# Shaping a nanobody against an Arthrobacter nucleotidyltransferase

The target, a DUF6036 family nucleotidyltransferase from Arthrobacter (possibly one domain of it): MAEEFHLDDAMGLLAELGRRLAAEGIHADVHLVGGVAVMLSGSRRRTTRDVDASYAPKEAVEQVAAAMAKDLDLPEDWLNDRARAFIPDGVRWVAVDVGWENAGLKLGRADDESLLAMKMAAERDSDIPDIAFLSSKLEVDDAAEIVAVAYRIYGEDSIPLSGDPDDYLIVAEEALAKARLPEARPPSA

The starting nanobody: QVQLVESGGGLVQAGDSLRLSCAASGRTLLRYAVAWFRQAPGKEREFVAAIKVLSGSTYYADSVRGRFTISKDNAKNTVNLRMNSLKSEDTAIYYCAARNPFGSGFSTDESSYDYWGQGTQVTVSS

This is the structural model for those sequences.
Amino acid sequence: MAEEFHLDDAMGLLAELGRRLAAEGIHADVHLVGGVAVMLSGSRRRTTRDVDASYAPKEAVEQVAAAMAKDLDLPEDWLNDRARAFIPDGVRWVAVDVGWENAGLKLGRADDESLLAMKMAAERDSDIPDIAFLSSKLEVDDAAEIVAVAYRIYGEDSIPLSGDPDDYLIVAEEALAKARLPEARPPSA
Amino acid sequence: QVQLVESGGGLVQAGDSLRLSCAASGRTLLRYAVAWFRQAPGKEREFVAAIKVLSGSTYYADSVRGRFTISKDNAKNTVNLRMNSLKSEDTAIYYCAARNPFGSGFSTDESSYDYWGQGTQVTVSS
Repeated sequence: MAEEFHLDDAMGLLAELGRRLAAEGIHADVHLVGGVAVMLSGSRRRTTRDVDASYAPKEAVEQVAAAMAKDLDLPEDWLNDRARAFIPDGVRWVAVDVGWENAGLKLGRADDESLLAMKMAAERDSDIPDIAFLSSKLEVDDAAEIVAVAYRIYGEDSIPLSGDPDDYLIVAEEALAKARLPEARPPSA
Repeated sequence: QVQLVESGGGLVQAGDSLRLSCAASGRTLLRYAVAWFRQAPGKEREFVAAIKVLSGSTYYADSVRGRFTISKDNAKNTVNLRMNSLKSEDTAIYYCAARNPFGSGFSTDESSYDYWGQGTQVTVSS
């Protein structure tokens, strides 16, 4: 059975990672992307299958994450950097305020526009709800503008956005249609 | 494969405080959600409070919210229930139980808990 994590589960795992890193005298940066970052942005998404991130130092972080997987009976890839090659050079990171008192881990996440760009580049139907949430939160209500955000963040010659621009427009139109439904809108401020 | 043992039950007067402890062996509680259930004489067992040990997130039954506090001590591999302002209605056998919280979060359904302690008696005299 695949493990799924609520946001608090993912944050608890990251806190334990930081505690173990600190105990070894290691200081790491972890920059969240994917589902955890979208949930931190305020999405009503309830779970994610893993914690996608870019992190350094890679070997030390992965060794501690592997020990945690064994000790806590977690999937071996509960923390992974499989998306690292698709993180745009133009990515914007924002700090995540975690309240932890430890020196082992500094936590950030991709900002909303960078998350939108990454979801657009993936071209997956499973990402439509996240695109809908992010576009609604960013108050972008035009498909060409959504696609323009992606090109601005990645650059127009980027490998991750090398597909047919018309396909990106189709994805953006589908996301906008879903963003107009009440379930996809973020709560009013 | 985790074994749970409750302690701290006893006889107290209404208005008193009492602290229950659930000690675990065999495996760290970090992987689990731990809950307290209680069974009063002649009644069905009912949910009291739960904690996801890893995150520290808690959930309480309405009847105890504000009076009871569930907490963890990771160094001792224990979960505790501080019971303040006790009432005669709190008289029961208190059980701790553990489950995997991932995917479903908290549960008030006793059938979803895989590991159980033996129970500890709490009696509140008026």

The site is an acidic patch made of the target's N-terminal loop, the helix carrying Asp8 through Arg20, and the stretch from Asp71 to Leu74. The nanobody meets it with all three binding loops, CDR1, CDR2 and CDR3. Residues are numbered sequentially along each chain, with no antibody numbering scheme. Every structure and binding outcome here comes from computation, not experiment.

## Step 1: Position 102

Swapping the nanobody's phenylalanine 102 to tyrosine is predicted to be very harmful. Either ring, projecting from CDR3, packs against the target's Phe5, Asp9 and Leu74, so the contacts do not explain the loss. The added hydroxyl may be poorly tolerated in these partly nonpolar surroundings. Phe102 stays.

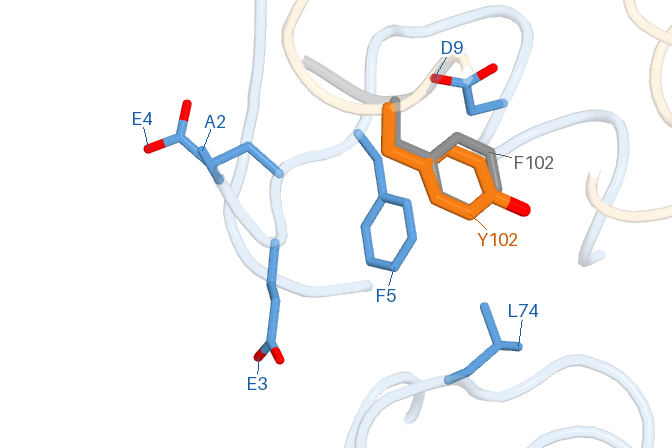
Phenylalanine 102 to tyrosine near the target's Phe5, Asp9 and Leu74, with the old side chain gray, the new one orange and target residues blue. Here and below, any dashes link polar atoms that lie close in one sampled model; some don't hold up in repeat predictions, and the text doesn't count them.

## Step 2: Position 57

Changing serine 57 to aspartate in CDR2 is predicted to be harmless, though no improvement. A hydrogen bond to the target's Asp8 gives way to a close approach of like charges. The nanobody's Lys52 also loses its salt bridge to Asp9, and Ser55 its hydrogen bond to Asp8. New backbone hydrogen bonds from its Gly103 to the target's His6 and Asp9 may compensate. The starting design remains the best design so far.

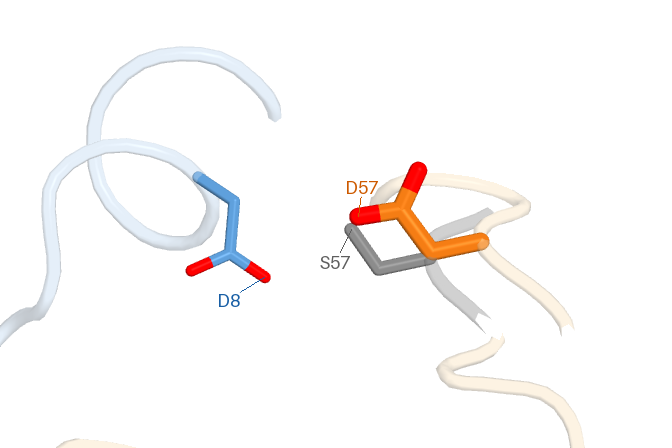
Serine 57 to aspartate, beside the target's Asp8.

## Step 3: Positions 28 and 31

Together, threonine 28 to lysine and arginine 31 to asparagine are predicted to be very harmful. In CDR1, Thr28 only grazes the target's Asp71 and Leu72. Arg31 forms a salt bridge with Glu3, hydrogen-bonds to the backbone of Leu72 and Asp73, and lies against Leu72. The variant has no reliable modelled placement. Short, neutral asparagine seems unlikely to replace those interactions, but the swaps cannot be judged separately. Both are dropped.

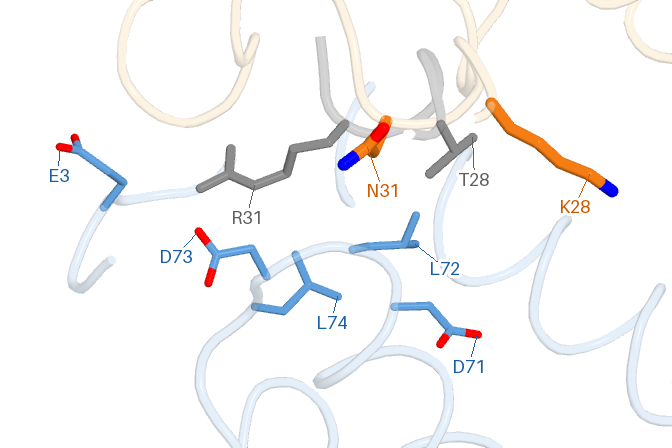
Threonine 28 to lysine and arginine 31 to asparagine, near the target's Glu3 and Asp71 through Leu74.

## Step 4: Position 55

The swap of serine 55 to threonine is predicted to be helpful. This CDR2 serine packs against the target's Asp8 and hydrogen-bonds to it, whereas threonine only brushes Asp8 and Gly12. The nanobody also loses the links from Lys52 to Asp9 and Ser57 to Asp8, while its Gly103 backbone gains hydrogen bonds to His6 and Asp9. Similar shifts brought no benefit in step 2, so the contacts leave this gain unexplained. Thr55 joins the best design so far.

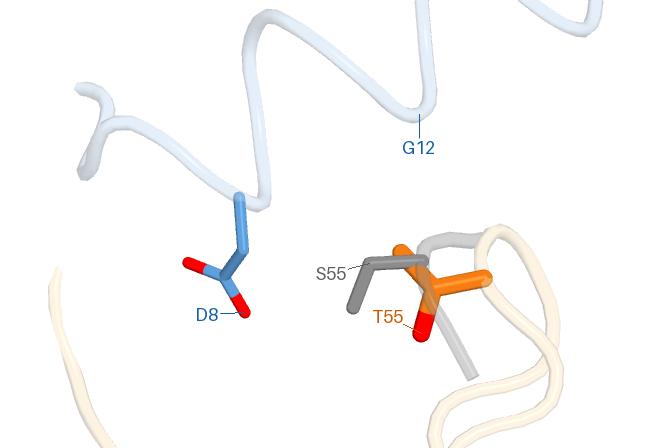
Serine 55 to threonine, beside the target's Asp8 and Gly12.

## Step 5: Positions 31 and 105

Pairing arginine 31 to lysine with glycine 105 to leucine is predicted to be very harmful. Beforehand, Arg31 holds the target's Glu3 and Leu72, and Gly105 in CDR3 skims His6. Afterward, the nanobody cannot be placed with confidence. Lysine keeps the charge but lacks arginine's broad hydrogen-bonding group, while leucine adds bulk to the loop. Either could be responsible, and neither is kept.

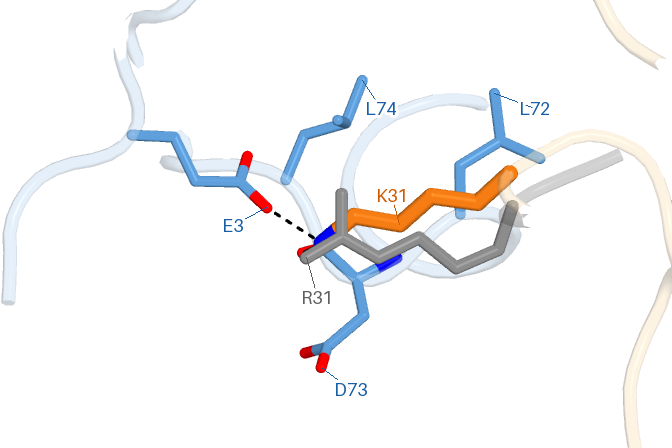
Arginine 31 to lysine, near the target's Glu3, Leu72, Asp73 and Leu74.

## Step 6: Positions 100 and 103

In CDR3, asparagine 100 to arginine plus glycine 103 to methionine is predicted to be very harmful. Asn100 makes only slight contact with the target's Glu3, but the backbone of Gly103 hydrogen-bonds to His6 and Asp9. No dependable binding arrangement emerges for the variant. A side chain at 103 might obstruct that close approach, although the arginine could also contribute. The pair is discarded.

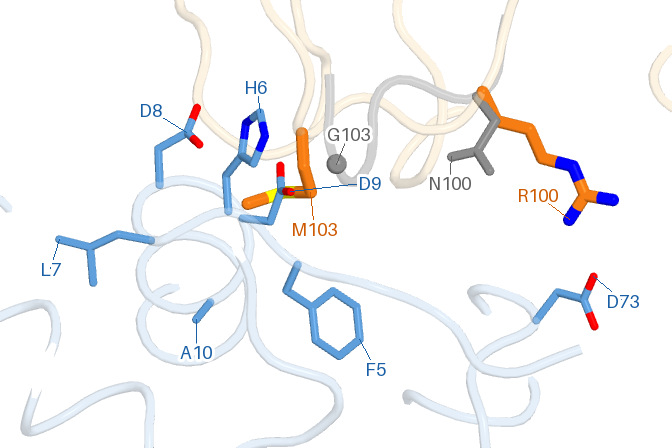
Asparagine 100 to arginine and glycine 103 to methionine, overlaid on the earlier design's pose near the target's Phe5 through Ala10 and Asp73.

## Step 7: Position 30

On its own, leucine 30 to serine is predicted to be very harmful. This CDR1 leucine rests against the target's Leu72, and with serine the nanobody's position becomes uncertain. A small polar side chain probably cannot supply the same hydrophobic packing. Leu30 is retained.

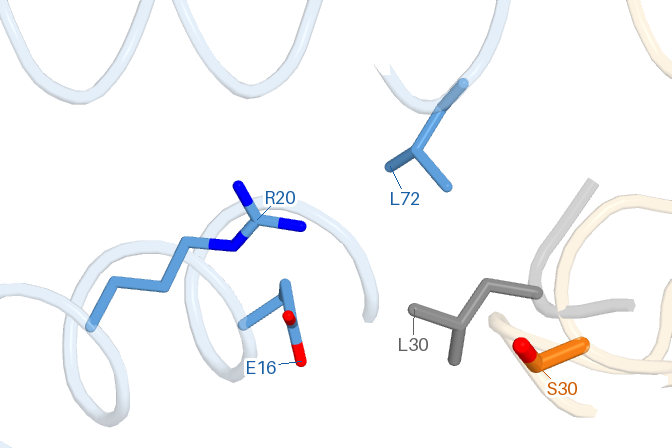
Leucine 30 to serine, near the target's Glu16, Arg20 and Leu72.

## Step 8: Positions 55 and 101

Combining threonine 55 to isoleucine with proline 101 to arginine is predicted to be harmful. Ile55 packs against the target's Asp8, which threonine only brushes, and the nanobody's Arg31 regains a hydrogen bond to the Asp73 backbone. In CDR3, Pro101 lightly touches Asp9, but arginine finds no lasting partner despite the acidic surroundings. A nonpolar group against a carboxylate could be costly, as could a bulky unpaired charge. Neither swap goes forward.

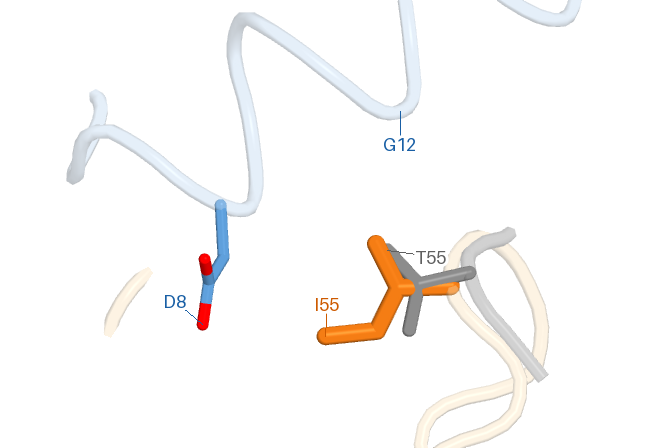
Threonine 55 to isoleucine, beside the target's Asp8 and Gly12.

## Step 9: Positions 54 and 57

Two CDR2 swaps, leucine 54 to isoleucine and serine 57 to threonine, are together predicted to be helpful. Ile54 keeps leucine's packing on the target's Gly12 and Leu13 and also reaches Glu16. Position 57 has no persistent target contact before or after, and the nanobody's Lys52 recovers its salt bridge to Asp9. Isoleucine's branching may suit the helix surface, but the credit belongs to the pair. Both enter the best design so far.

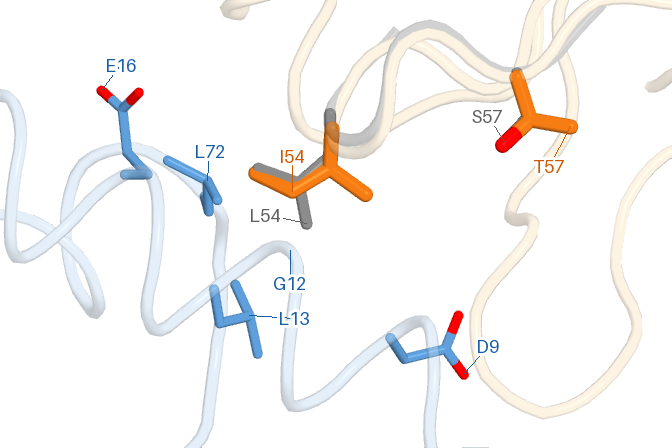
Leucine 54 to isoleucine and serine 57 to threonine, with the target's Asp9, Gly12, Leu13, Glu16 and Leu72.

## Step 10: Positions 101 and 105

Making proline 101 to alanine alongside glycine 105 to aspartate is predicted to be helpful. Alanine, like proline, just touches the target's Asp9. Gly105 has no regular partner by now, whereas Asp105 forms a salt bridge with the target's Arg46, a positive charge at this mostly acidic site. The nanobody's Arg31 also picks up the Asp73 backbone. The new bridge is a plausible source of the gain, though alanine may contribute. Both swaps are carried forward.

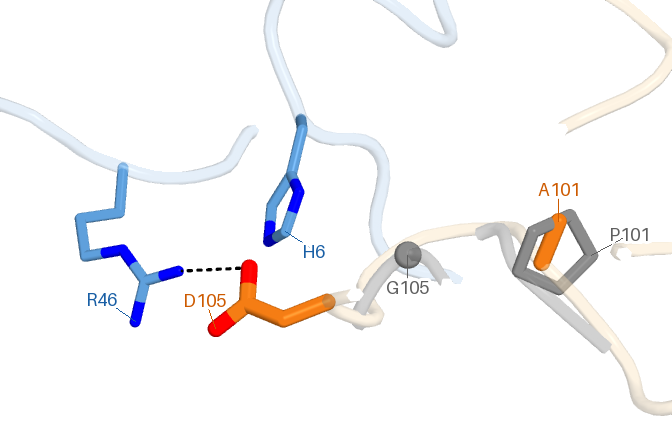
Proline 101 to alanine and glycine 105 to aspartate, with the target's His6 and Arg46.

## Step 11: Positions 30 and 101

Leucine 30 to valine, joined by alanine 101 to serine, is predicted to be very harmful. Leu30 packs against both Glu16 and Leu72 of the target, while the shorter valine reaches only Leu72. Ser101 keeps the faint contact with Asp9. A need for leucine's length would agree with step 7, though Ser101 cannot be cleared. The best design so far is unchanged.

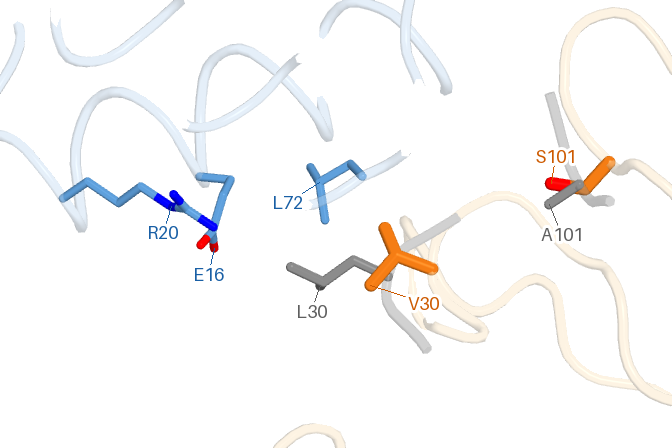
Leucine 30 to valine and alanine 101 to serine, with the target's Glu16, Arg20 and Leu72.

## Step 12: Positions 54 and 105

Reverting isoleucine 54 to leucine and aspartate 105 to glycine is predicted to be harmful. Both residues at 54 now pack on the target's Gly12 and Leu13, but glycine gives up the salt bridge to Arg46. The nanobody's Phe102 gains a contact with Glu3, evidently too little to compensate. The result supports a role for the bridge without isolating it. Ile54 and Asp105 stay.

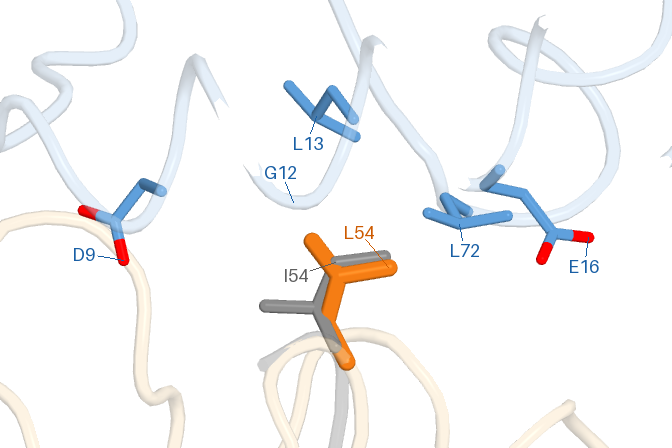
Isoleucine 54 to leucine, near the target's Gly12, Leu13 and Glu16.

## Step 13: Positions 31 and 103

The combination of arginine 31 to serine and glycine 103 to threonine is predicted to be very harmful. Arg31 engages the target's Glu3 and the backbone of Leu72 and Asp73, while the Gly103 backbone hydrogen-bonds to the Glu4 backbone and to Asp9. The variant yields no trustworthy complex. Serine lacks arginine's reach and charge, and threonine may crowd the loop, so either could explain this. Both are rejected.

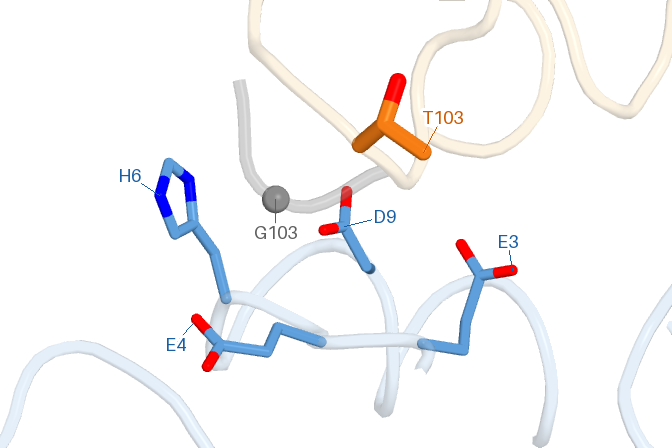
Glycine 103 to threonine, overlaid on the earlier design's pose beside the target's Glu3, Glu4, His6 and Asp9.

## Step 14: Position 54

Swapping isoleucine 54 to glycine is predicted to be very harmful. Packing on the target's Gly12 and Leu13 dwindles to a glancing contact with Gly12. Because Gly12 has no side chain, it leaves a stretch of helix that isoleucine or leucine can cover and glycine presumably leaves bare. Ile54 is kept.

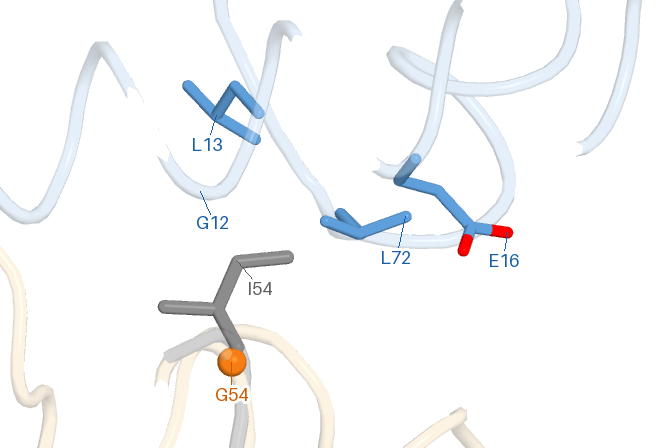
Isoleucine 54 to glycine, near the target's Gly12, Leu13, Glu16 and Leu72.

## Step 15: Position 52

In CDR2, lysine 52 to histidine is predicted to be very harmful. Lysine forms salt bridges with the target's Asp8 and Asp9, and the histidine variant has no well-defined placement. Histidine is shorter and mostly uncharged at neutral pH, so it is probably a poor partner for the two carboxylates. Lys52 remains.

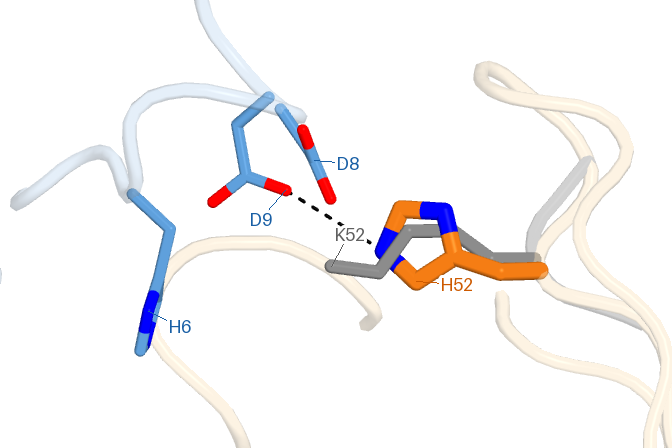
Lysine 52 to histidine, beside the target's His6, Asp8 and Asp9.

## Step 16: Positions 28 and 102

Threonine 28 to arginine together with phenylalanine 102 to lysine is predicted to be very harmful. Thr28 packs on the target's Leu72, and Phe102 sits among Phe5, Asp9, Leu13 and Leu74. With both replaced, the modelled complex is unreliable. A charge in this largely hydrophobic cluster is a likely problem, consistent with step 1, but Arg28 may share the blame. Neither is adopted.

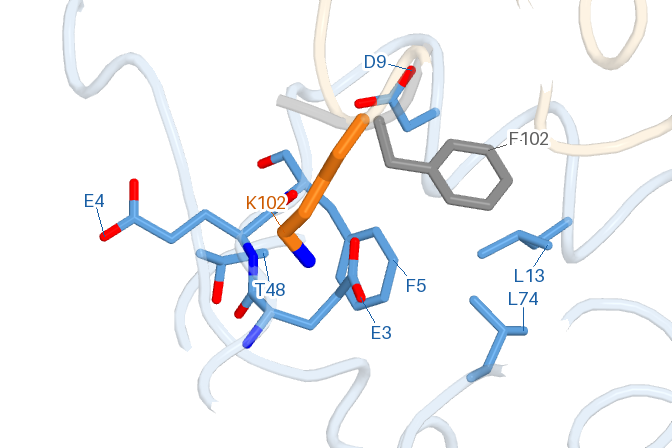
Threonine 28 to arginine and phenylalanine 102 to lysine, overlaid on the earlier design's pose near the target's Phe5, Asp9, Leu13 and Leu74.

## What this target wants from a binder

The best design overall comes from step 10: QVQLVESGGGLVQAGDSLRLSCAASGRTLLRYAVAWFRQAPGKEREFVAAIKVITGTTYYADSVRGRFTISKDNAKNTVNLRMNSLKSEDTAIYYCAARNAFGSDFSTDESSYDYWGQGTQVTVSS

It differs from the start by Ile54, Thr55, Thr57, Ala101 and Asp105. It is predicted to be far better than the starting nanobody, with a confidently modelled interface.

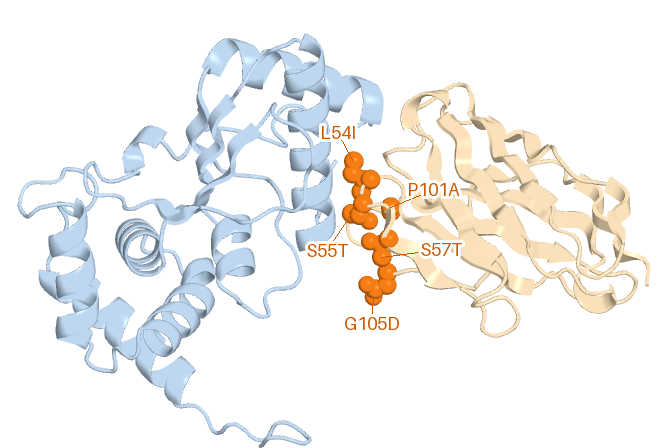
The final complex, with the target pale blue, the nanobody pale orange and side chains that differ from the start as orange spheres.

The predictions favor charges with specific partners. The nanobody's Lys52 pairs with the target's Asp8 and Asp9, Arg31 with Glu3, and Asp105 with Arg46. Its Arg27, never varied, pairs with Asp73.

They also favor well-fitted nonpolar side chains: Leu30 against the target's Glu16 and Leu72, Ile54 over Gly12 and Leu13, and Phe102 among Phe5, Leu13 and Leu74. Threonine suits position 55, beside Asp8, and Gly103 lets the CDR3 backbone hydrogen-bond to Glu4 and Asp9. Position 57 appears more forgiving.

The predictions argue against shrinking positions 30 or 54, adding polarity at 102, or replacing Lys52 with histidine. Thr28, Arg31 and Gly103 also look best left alone, although they were only changed in pairs. Extra positive charge is no shortcut on this acidic site: every variant that adds a lysine or arginine at a new position is predicted to fare worse.